# Substitutions in a nanobody designed against an anti-sigma factor antagonist

The target is an anti-sigma factor antagonist from Myxococcales, possibly a single domain of the full protein, and the binder is a nanobody. None of these nanobodies was made or assayed, so every structure and binding effect described here is a prediction.

Target sequence: MDVQFEQNGGALVVTPRFKRLDAQAAATFRTAVGERVSGARLVVVSLAQVTFIDSSGLAALISVLKRIPAGGQLRLAHANSSVLSLLTLTRLDKVLPSFDTVDKALAG

Starting nanobody: QVQLVESGGGLVQPGGSLRLSCAASGSIKRFFLVGWYRQAPGEQRESVASMIDGELTIYADSVKGRFTISRDNAKNTVALQMNSLKPEDTAVYYCHALDLSYPGVDQYWGQGTQVTVSS

Folding the sequences together gives this model.
């Protein structure tokens, strides 16, 4: 399981380097990222390599969001059209703002 | 196969309260999202409140602070507590659920319960 981390000022950029955020990936992703987000006020998850997310993956994103200190945000970058549709259908687009690029997600 | 059954609608005066309840024929915990929509005559159906993954809640701006979605694990129901009701809240209220089973997304709707806020 490969998740890349980059500190960018006060933000943490998280880049999963796998295609599927599914049941097999979700628990490891949640644990690896959750340990890193306790000190971050802004977390950006780049979904540039992610082509598929299921309910386990969505639950992992929610779990990470909840570990970010109060007042912080989890933003998404590079989500493909099917992932964006799933976020809209589940209403998670209301709490996980999505941006075309990491640079745009960092700017807010 | 899956049936959602709403209850608790009725006529209430402005400022009053109602509690809507939704029961599923199976366990309501199986759904990734449960929530409530409403539709007034001549309007589009709109989301009122949602509970995602059993814990994350989202409300329409027009009902924040007045409505509360909750889950009753003992009764296997999802409820909508509606306080400080206004005439603008008059609508048919629908229970809604999503099951994210691969390969698709299954949506379920109740038949609706009328809420009328009138003096």
């Amino acid at each position: 399981m490969d998740v890349q981390f980059e500190q960018n000022g006060g933000a943490l950029v998280v880049t999963p380097r796998f295609k599927r955020l599914d049941a097999q990936a979700a628990a490891t992703f949640r644990t690896a990222v959750g340990e890193r987000v306790s000190g971050a006020r802004l977390v950006v998850v780049s979904l540039a390599q992610v082509t598929f997310i299921d309910s386990s993956g969505l639950a992992a994103l929610i779990s990470v969001l909840k570990r970010i200190p109060a007042g912080g945000q989890l933003r998404l970058a590079h989500a493909n059209s099917s992932v964006l549709s799933l976020l809209t259908l589940t209403r998670l687009d209301k709490v996980l703002p999505s941006f075309d690029t990491v640079d745009k997600a960092l700017a807010g | 196969q899956v049936q959602l059954v709403e209850s608790g609608g009725g006529l209430v005066q402005p400022g009053g309260s109602l509690r809507l309840s939704c029961a599923a024929s199976g366990s309501i915990k199986r759904f990734f999202l449960v929530g409530w929509y409403r539709q007034a005559p001549g309007e589009q159906r709109e989301s009122v409140a949602s509970m995602i993954d059993g814990e994350l809640t989202i409300y329409a701006d027009s009902v924040k602070g007045r409505f509360t979605i909750s889950r009753d694990n003992a009764k296997n129901t999802v409820a909508l507590q509606m306080n400080s009701l206004k005439p603008e809240d008059t609508a048919v209220y629908y229970c809604h659920a999503l099951d994210l089973s691969y390969p698709g997304v299954d949506q379920y709707w109740g038949q609706g319960t009328q809420v009328t806020v009138s003096s």

Residues are numbered sequentially along each chain, without an antibody numbering scheme.

The starting design sits on a largely helical face of the target. In CDR1, Phe32 lies against the target's Ser55, Leu58, Thr90 and Leu92, and Leu33 meets Thr90. In CDR3, Leu98, Leu100 and Val105 cover a patch formed by the target's Ser55, Leu86, Leu89 and Thr90.

Arg91, in a target loop, makes hydrogen bonds with framework Ser47 and CDR2 Ser50. Elsewhere in CDR2, Ile52 touches the target's Arg91 and Leu92, Ile58 rests on Arg91, Lys94 and Val95, and Glu55 forms a salt bridge with Lys66.

## Variant 1: I52L and G54L

With I52L and G54L together in CDR2, predicted affinity decreases sharply from that of the starting design. Ile52 had rested against the target's Arg91 and Leu92, while Gly54 had no consistent contact. The variant cannot be placed reliably on the target, so its new contacts are unknown, and this result alone cannot assign the loss to either substitution.

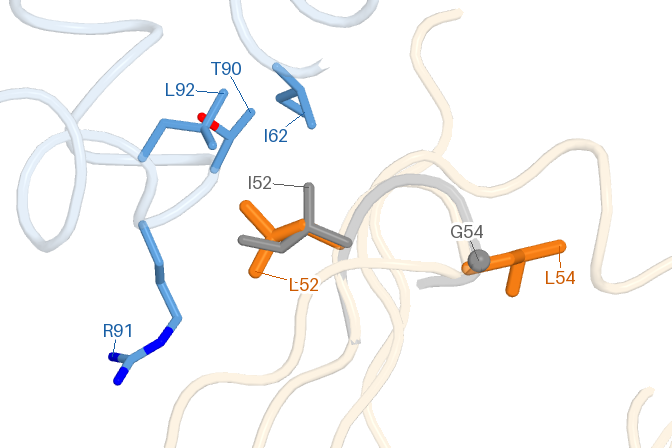
I52L and G54L, overlaid on the earlier pose near Ile62, Thr90, Arg91 and Leu92, with old side chains in gray, new ones in orange and target residues in blue. Dashes in these pictures mark polar contacts in a single prediction; the text goes by what most predictions agree on, which may be fewer bonds.

## Variant 2: I52L

On its own, I52L also comes out far behind in the prediction, again without a dependable pose. Leucine matches isoleucine in size but branches one carbon farther from the backbone. In this CDR2 loop, that difference in shape may be enough to disturb the fit against the target's Arg91 and Leu92.

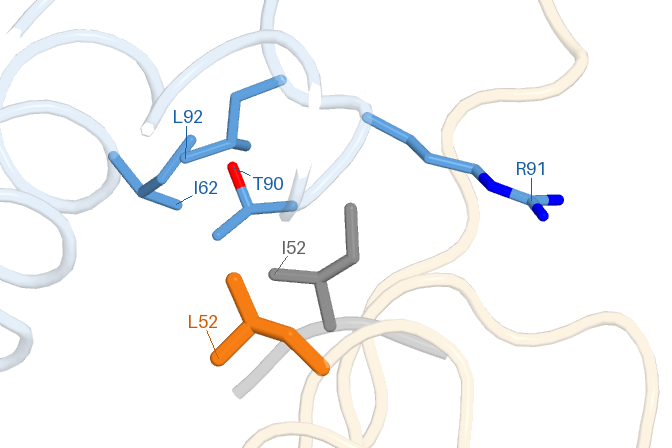
I52L beside the target's Ile62, Thr90, Arg91 and Leu92.

## Variant 3: S50Q

S50Q is expected to reduce affinity greatly. The nanobody's Ser50 hydrogen-bonds to the target's Arg91, and with glutamine there, no clear binding mode emerges. Glutamine can form hydrogen bonds too, but it is probably too long for the space that serine occupies.

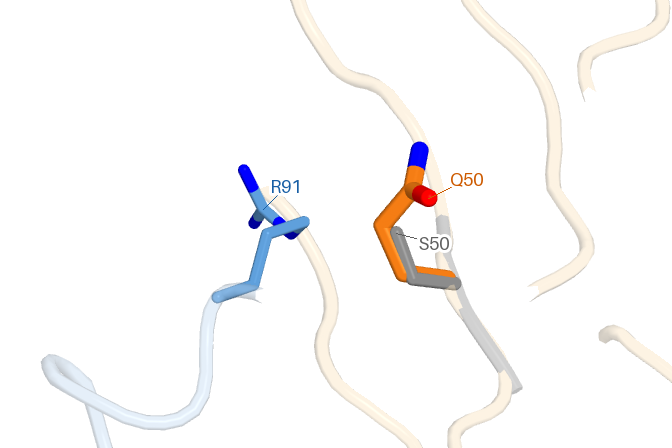
S50Q, overlaid on the earlier pose next to the target's Arg91.

## Variant 4: E55P and Y102Q

Combining E55P in CDR2 with Y102Q in CDR3 gives a much poorer predicted binder, whose position on the target is uncertain. Proline cannot make Glu55's salt bridge to the target's Lys66, and it restricts the backbone. Tyr102 had no stable target contact, but its replacement could still contribute to the loss.

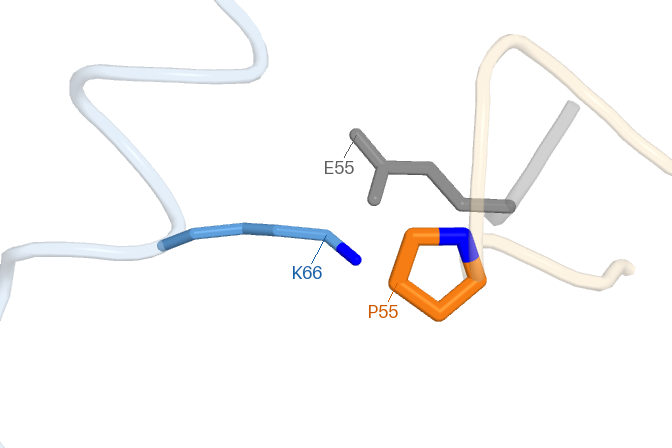
E55P, overlaid on the earlier pose next to the target's Lys66.

## Variant 5: Y102S

The Y102S variant is expected to be a far weaker binder and has no well-defined pose. The contacts do not explain this, since the nanobody's Tyr102 did not consistently touch the target. Its ring might help shape CDR3, which is a further reason not to blame the previous result on proline alone.

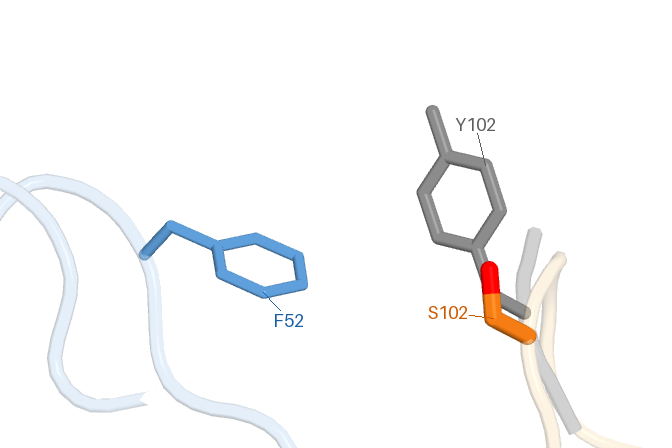
Y102S, overlaid on the earlier pose with the target's Phe52.

## Variant 6: L98N

Predicted affinity decreases steeply with L98N. In CDR3, Leu98 lies against the target's Leu89 and Thr90, and the asparagine variant finds no convincing placement. A polar amide is probably a poor cover for this patch, because it would give up water without an obvious replacement for those hydrogen bonds.

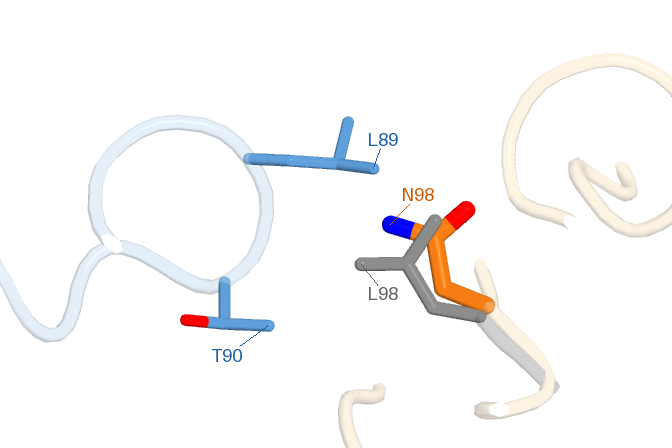
L98N, overlaid on the earlier pose beside the target's Leu89 and Thr90.

## Variant 7: S50D

S50D comes out far behind the starting design in the prediction. Aspartate might seem a natural partner for the target's Arg91, yet Ser50's hydrogen bond gives way to an unreliable pose. With both glutamine and aspartate disfavored, the site appears to suit a small, neutral hydroxyl group.

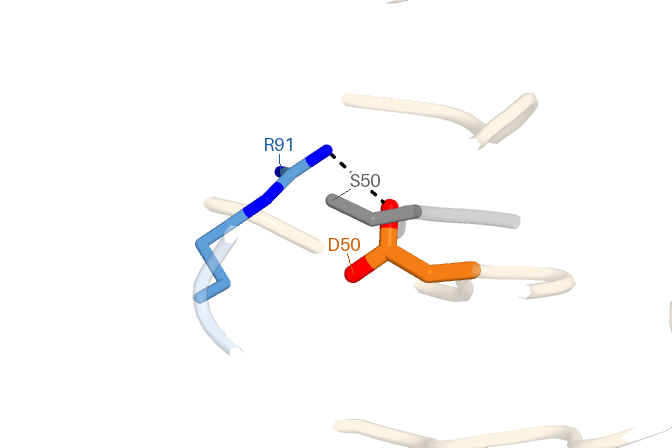
S50D beside the target's Arg91.

## Variant 8: V105T

V105T leaves predicted affinity essentially unchanged. Threonine has nearly the shape of valine and keeps this CDR3 position's contact with the target's Leu89, so a hydroxyl seems tolerated here. The starting design remains the best design so far.

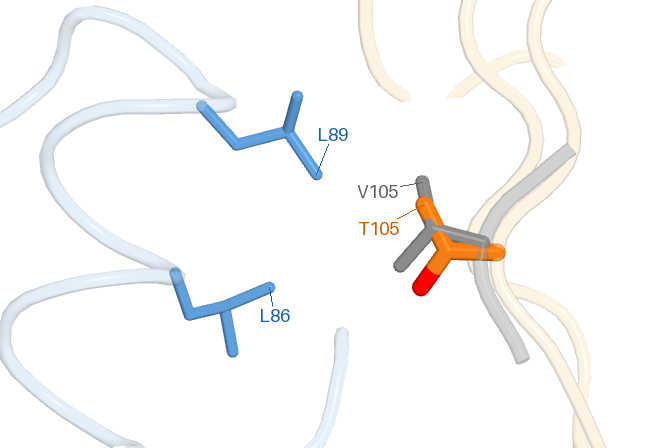
V105T near the target's Leu86 and Leu89.

## Variant 9: D53V and G54L

Together, D53V and G54L are expected to enhance affinity. The nanobody's Asp53 only grazed the target's Ala59 and Ile62, whereas Val53 settles against Ala59. Leu54 reaches the target's Ile62, Ser63 and Lys66, where glycine had no lasting contact, and a backbone hydrogen bond links it to Lys66.

Glu55 loses its salt bridge to Lys66, but the added nonpolar contact along this helix appears to outweigh that. Neither substitution is tested alone, so the credit belongs to the pair. Both are carried forward in the new best design so far.

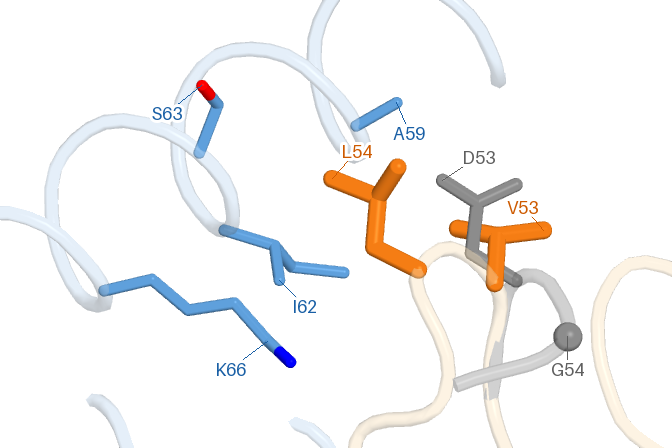
D53V and G54L beside the target's Ala59, Ile62, Ser63 and Lys66, with the old binder overlaid on the new pose.

## Variant 10: V105S

Adding V105S gives a better predicted binder, and the substitution is kept. The nanobody's Ser105 only brushes the target's Leu89, which valine had rested against, so the contacts do not account for the gain. Along with the neutral threonine result, this suggests that position 105 need not be hydrophobic.

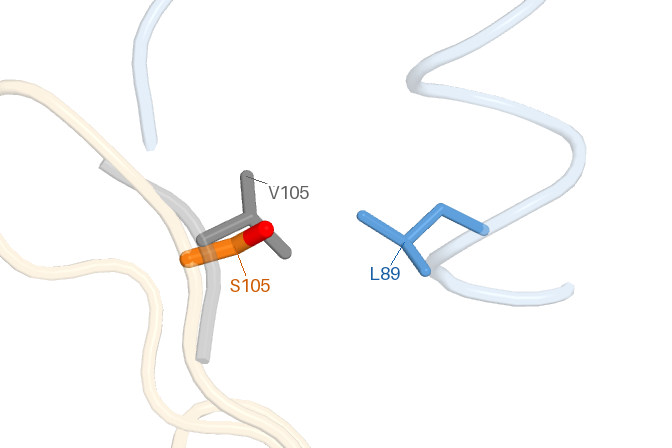
V105S next to the target's Leu89.

## Variant 11: L54S and L100R

With L54S and L100R, predicted affinity falls far below that of the best design so far, and no trustworthy pose remains. Serine removes the side chain that covered the target's Ile62 and Ser63. Arginine puts a long, charged group where Leu100 met the target's Ser55 and Leu86. Either change could be responsible.

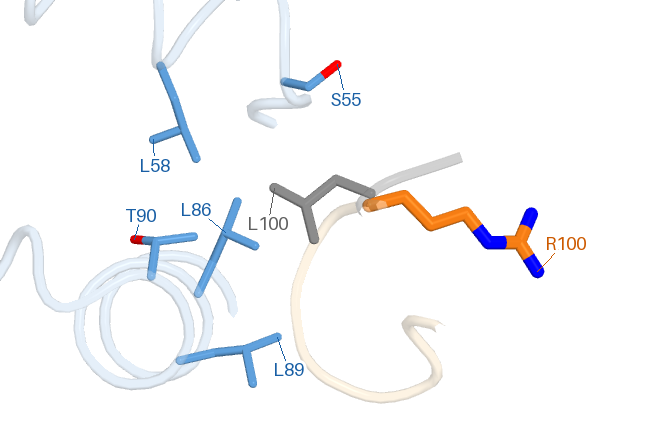
L100R, overlaid on the earlier pose among the target's Ser55, Leu58, Leu86, Leu89 and Thr90.

## Variant 12: I52L

Made on the design carrying D53V, G54L and V105S, I52L comes out ahead in the prediction and joins the best design so far. In this background Ile52 contacts only the target's Leu92, whereas Leu52 spans Leu92 and Ile62.

The same substitution was strongly disfavored in the starting design. The changes at neighboring positions 53 and 54 may have shifted CDR2 so that leucine's shape now fits. A substitution's effect can reverse when its surroundings change.

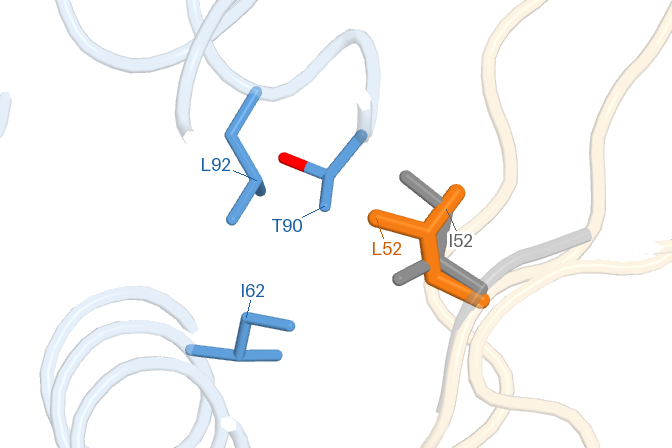
I52L among the target's Ile62, Thr90 and Leu92.

## Variant 13: E55I and L56Y

The CDR2 pair E55I and L56Y is expected to reduce affinity severely, and the variant's placement is unclear. By now Glu55 makes only glancing contact with the target's Lys66, while Leu56 sits against Ile62 and Leu65. Tyrosine may be too bulky there, although losing the exposed charge at position 55 could also matter.

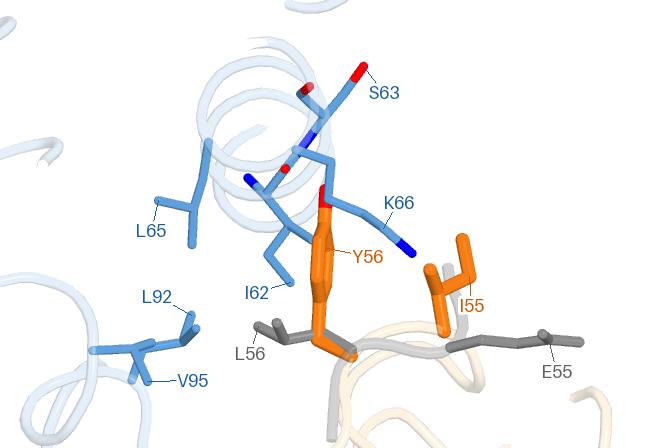
E55I and L56Y, overlaid on the earlier pose near the target's Ile62, Ser63, Leu65, Lys66, Leu92 and Val95.

## Variant 14: L52A

L52A yields a poorer predicted binder than the best design so far. Alanine seems too short to reach the target's Ile62 and Leu92, and it keeps no regular target contact. The nanobody's Ser47 also loses its hydrogen bond to Arg91. A new contact between its Tyr102 and the target's Phe52 evidently does not compensate.

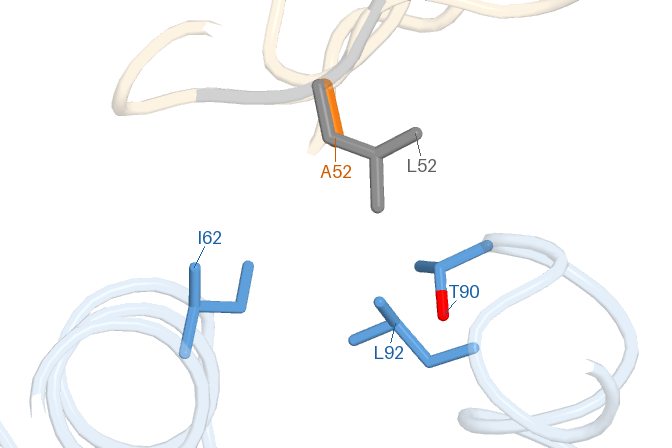
L52A near the target's Ile62, Thr90 and Leu92.

## Variant 15: F32M

For F32M, the prediction is a much weaker binder with no settled pose. In CDR1, Phe32 fills a site lined by the target's Ser55, Leu58, Thr90 and Leu92. Methionine is also hydrophobic, but its slim, flexible chain probably cannot replace the broad, rigid ring.

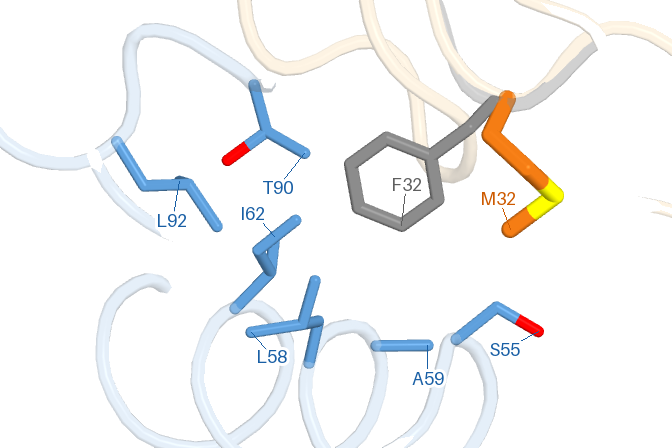
F32M, overlaid on the earlier pose among the target's Ser55, Leu58, Ala59, Ile62, Thr90 and Leu92.

## Variant 16: L52F and L100Y

Predicted affinity decreases drastically when L52F and L100Y are combined, and the variant cannot be positioned with confidence. Leu52 had fitted against the target's Ile62 and Leu92, and Leu100 against Ser55 and Leu86. An aromatic ring could crowd either site, but the two effects cannot be separated.

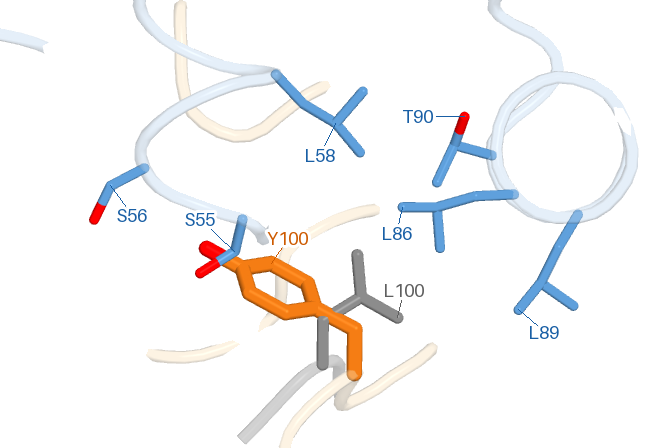
L100Y, overlaid on the earlier pose near the target's Ser55, Ser56, Leu58, Leu86, Leu89 and Thr90.

## The resulting design

The best design overall is variant 12, which carries I52L, D53V, G54L and V105S. It is expected to be a far stronger binder than the starting design, and its interface is predicted with confidence.

Final nanobody: QVQLVESGGGLVQPGGSLRLSCAASGSIKRFFLVGWYRQAPGEQRESVASMLVLELTIYADSVKGRFTISRDNAKNTVALQMNSLKPEDTAVYYCHALDLSYPGSDQYWGQGTQVTVSS

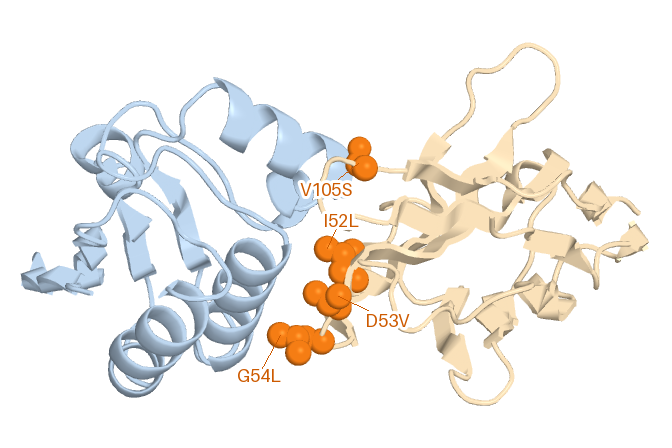
The final complex, with the target in pale blue, the nanobody in pale orange and side chains that differ from the start as orange spheres.

## What this target wants from a binder

The predictions favor closely fitted nonpolar side chains over the target's helices. The nanobody's Phe32 supplies an aromatic ring against Leu58, Thr90 and Leu92, while its Leu98 and Leu100 cover Leu86, Leu89 and Thr90. Leu33 and Ile58 add contacts around the target's Arg91, though neither was varied.

In CDR2, the favored arrangement is an aliphatic run of Leu52, Val53, Leu54 and Leu56 along the target helix from Ala59 to Lys66, even at the cost of Glu55's salt bridge. Leucine at 52 is favored only in the design that already carries Val53, Leu54 and Ser105.

For the target's Arg91, the predictions favor small, neutral hydrogen-bond partners, supplied by the nanobody's Ser47 and Ser50. Serine is also preferred at position 105, and Tyr102 is worth keeping despite its lack of regular contact.

The predictions argue against glutamine or aspartate at binder position 50, methionine at 32, asparagine at 98, alanine at 52 and serine at 102. Aromatic or charged replacements for the interface leucines also call for caution, although these were tried only in pairs of substitutions.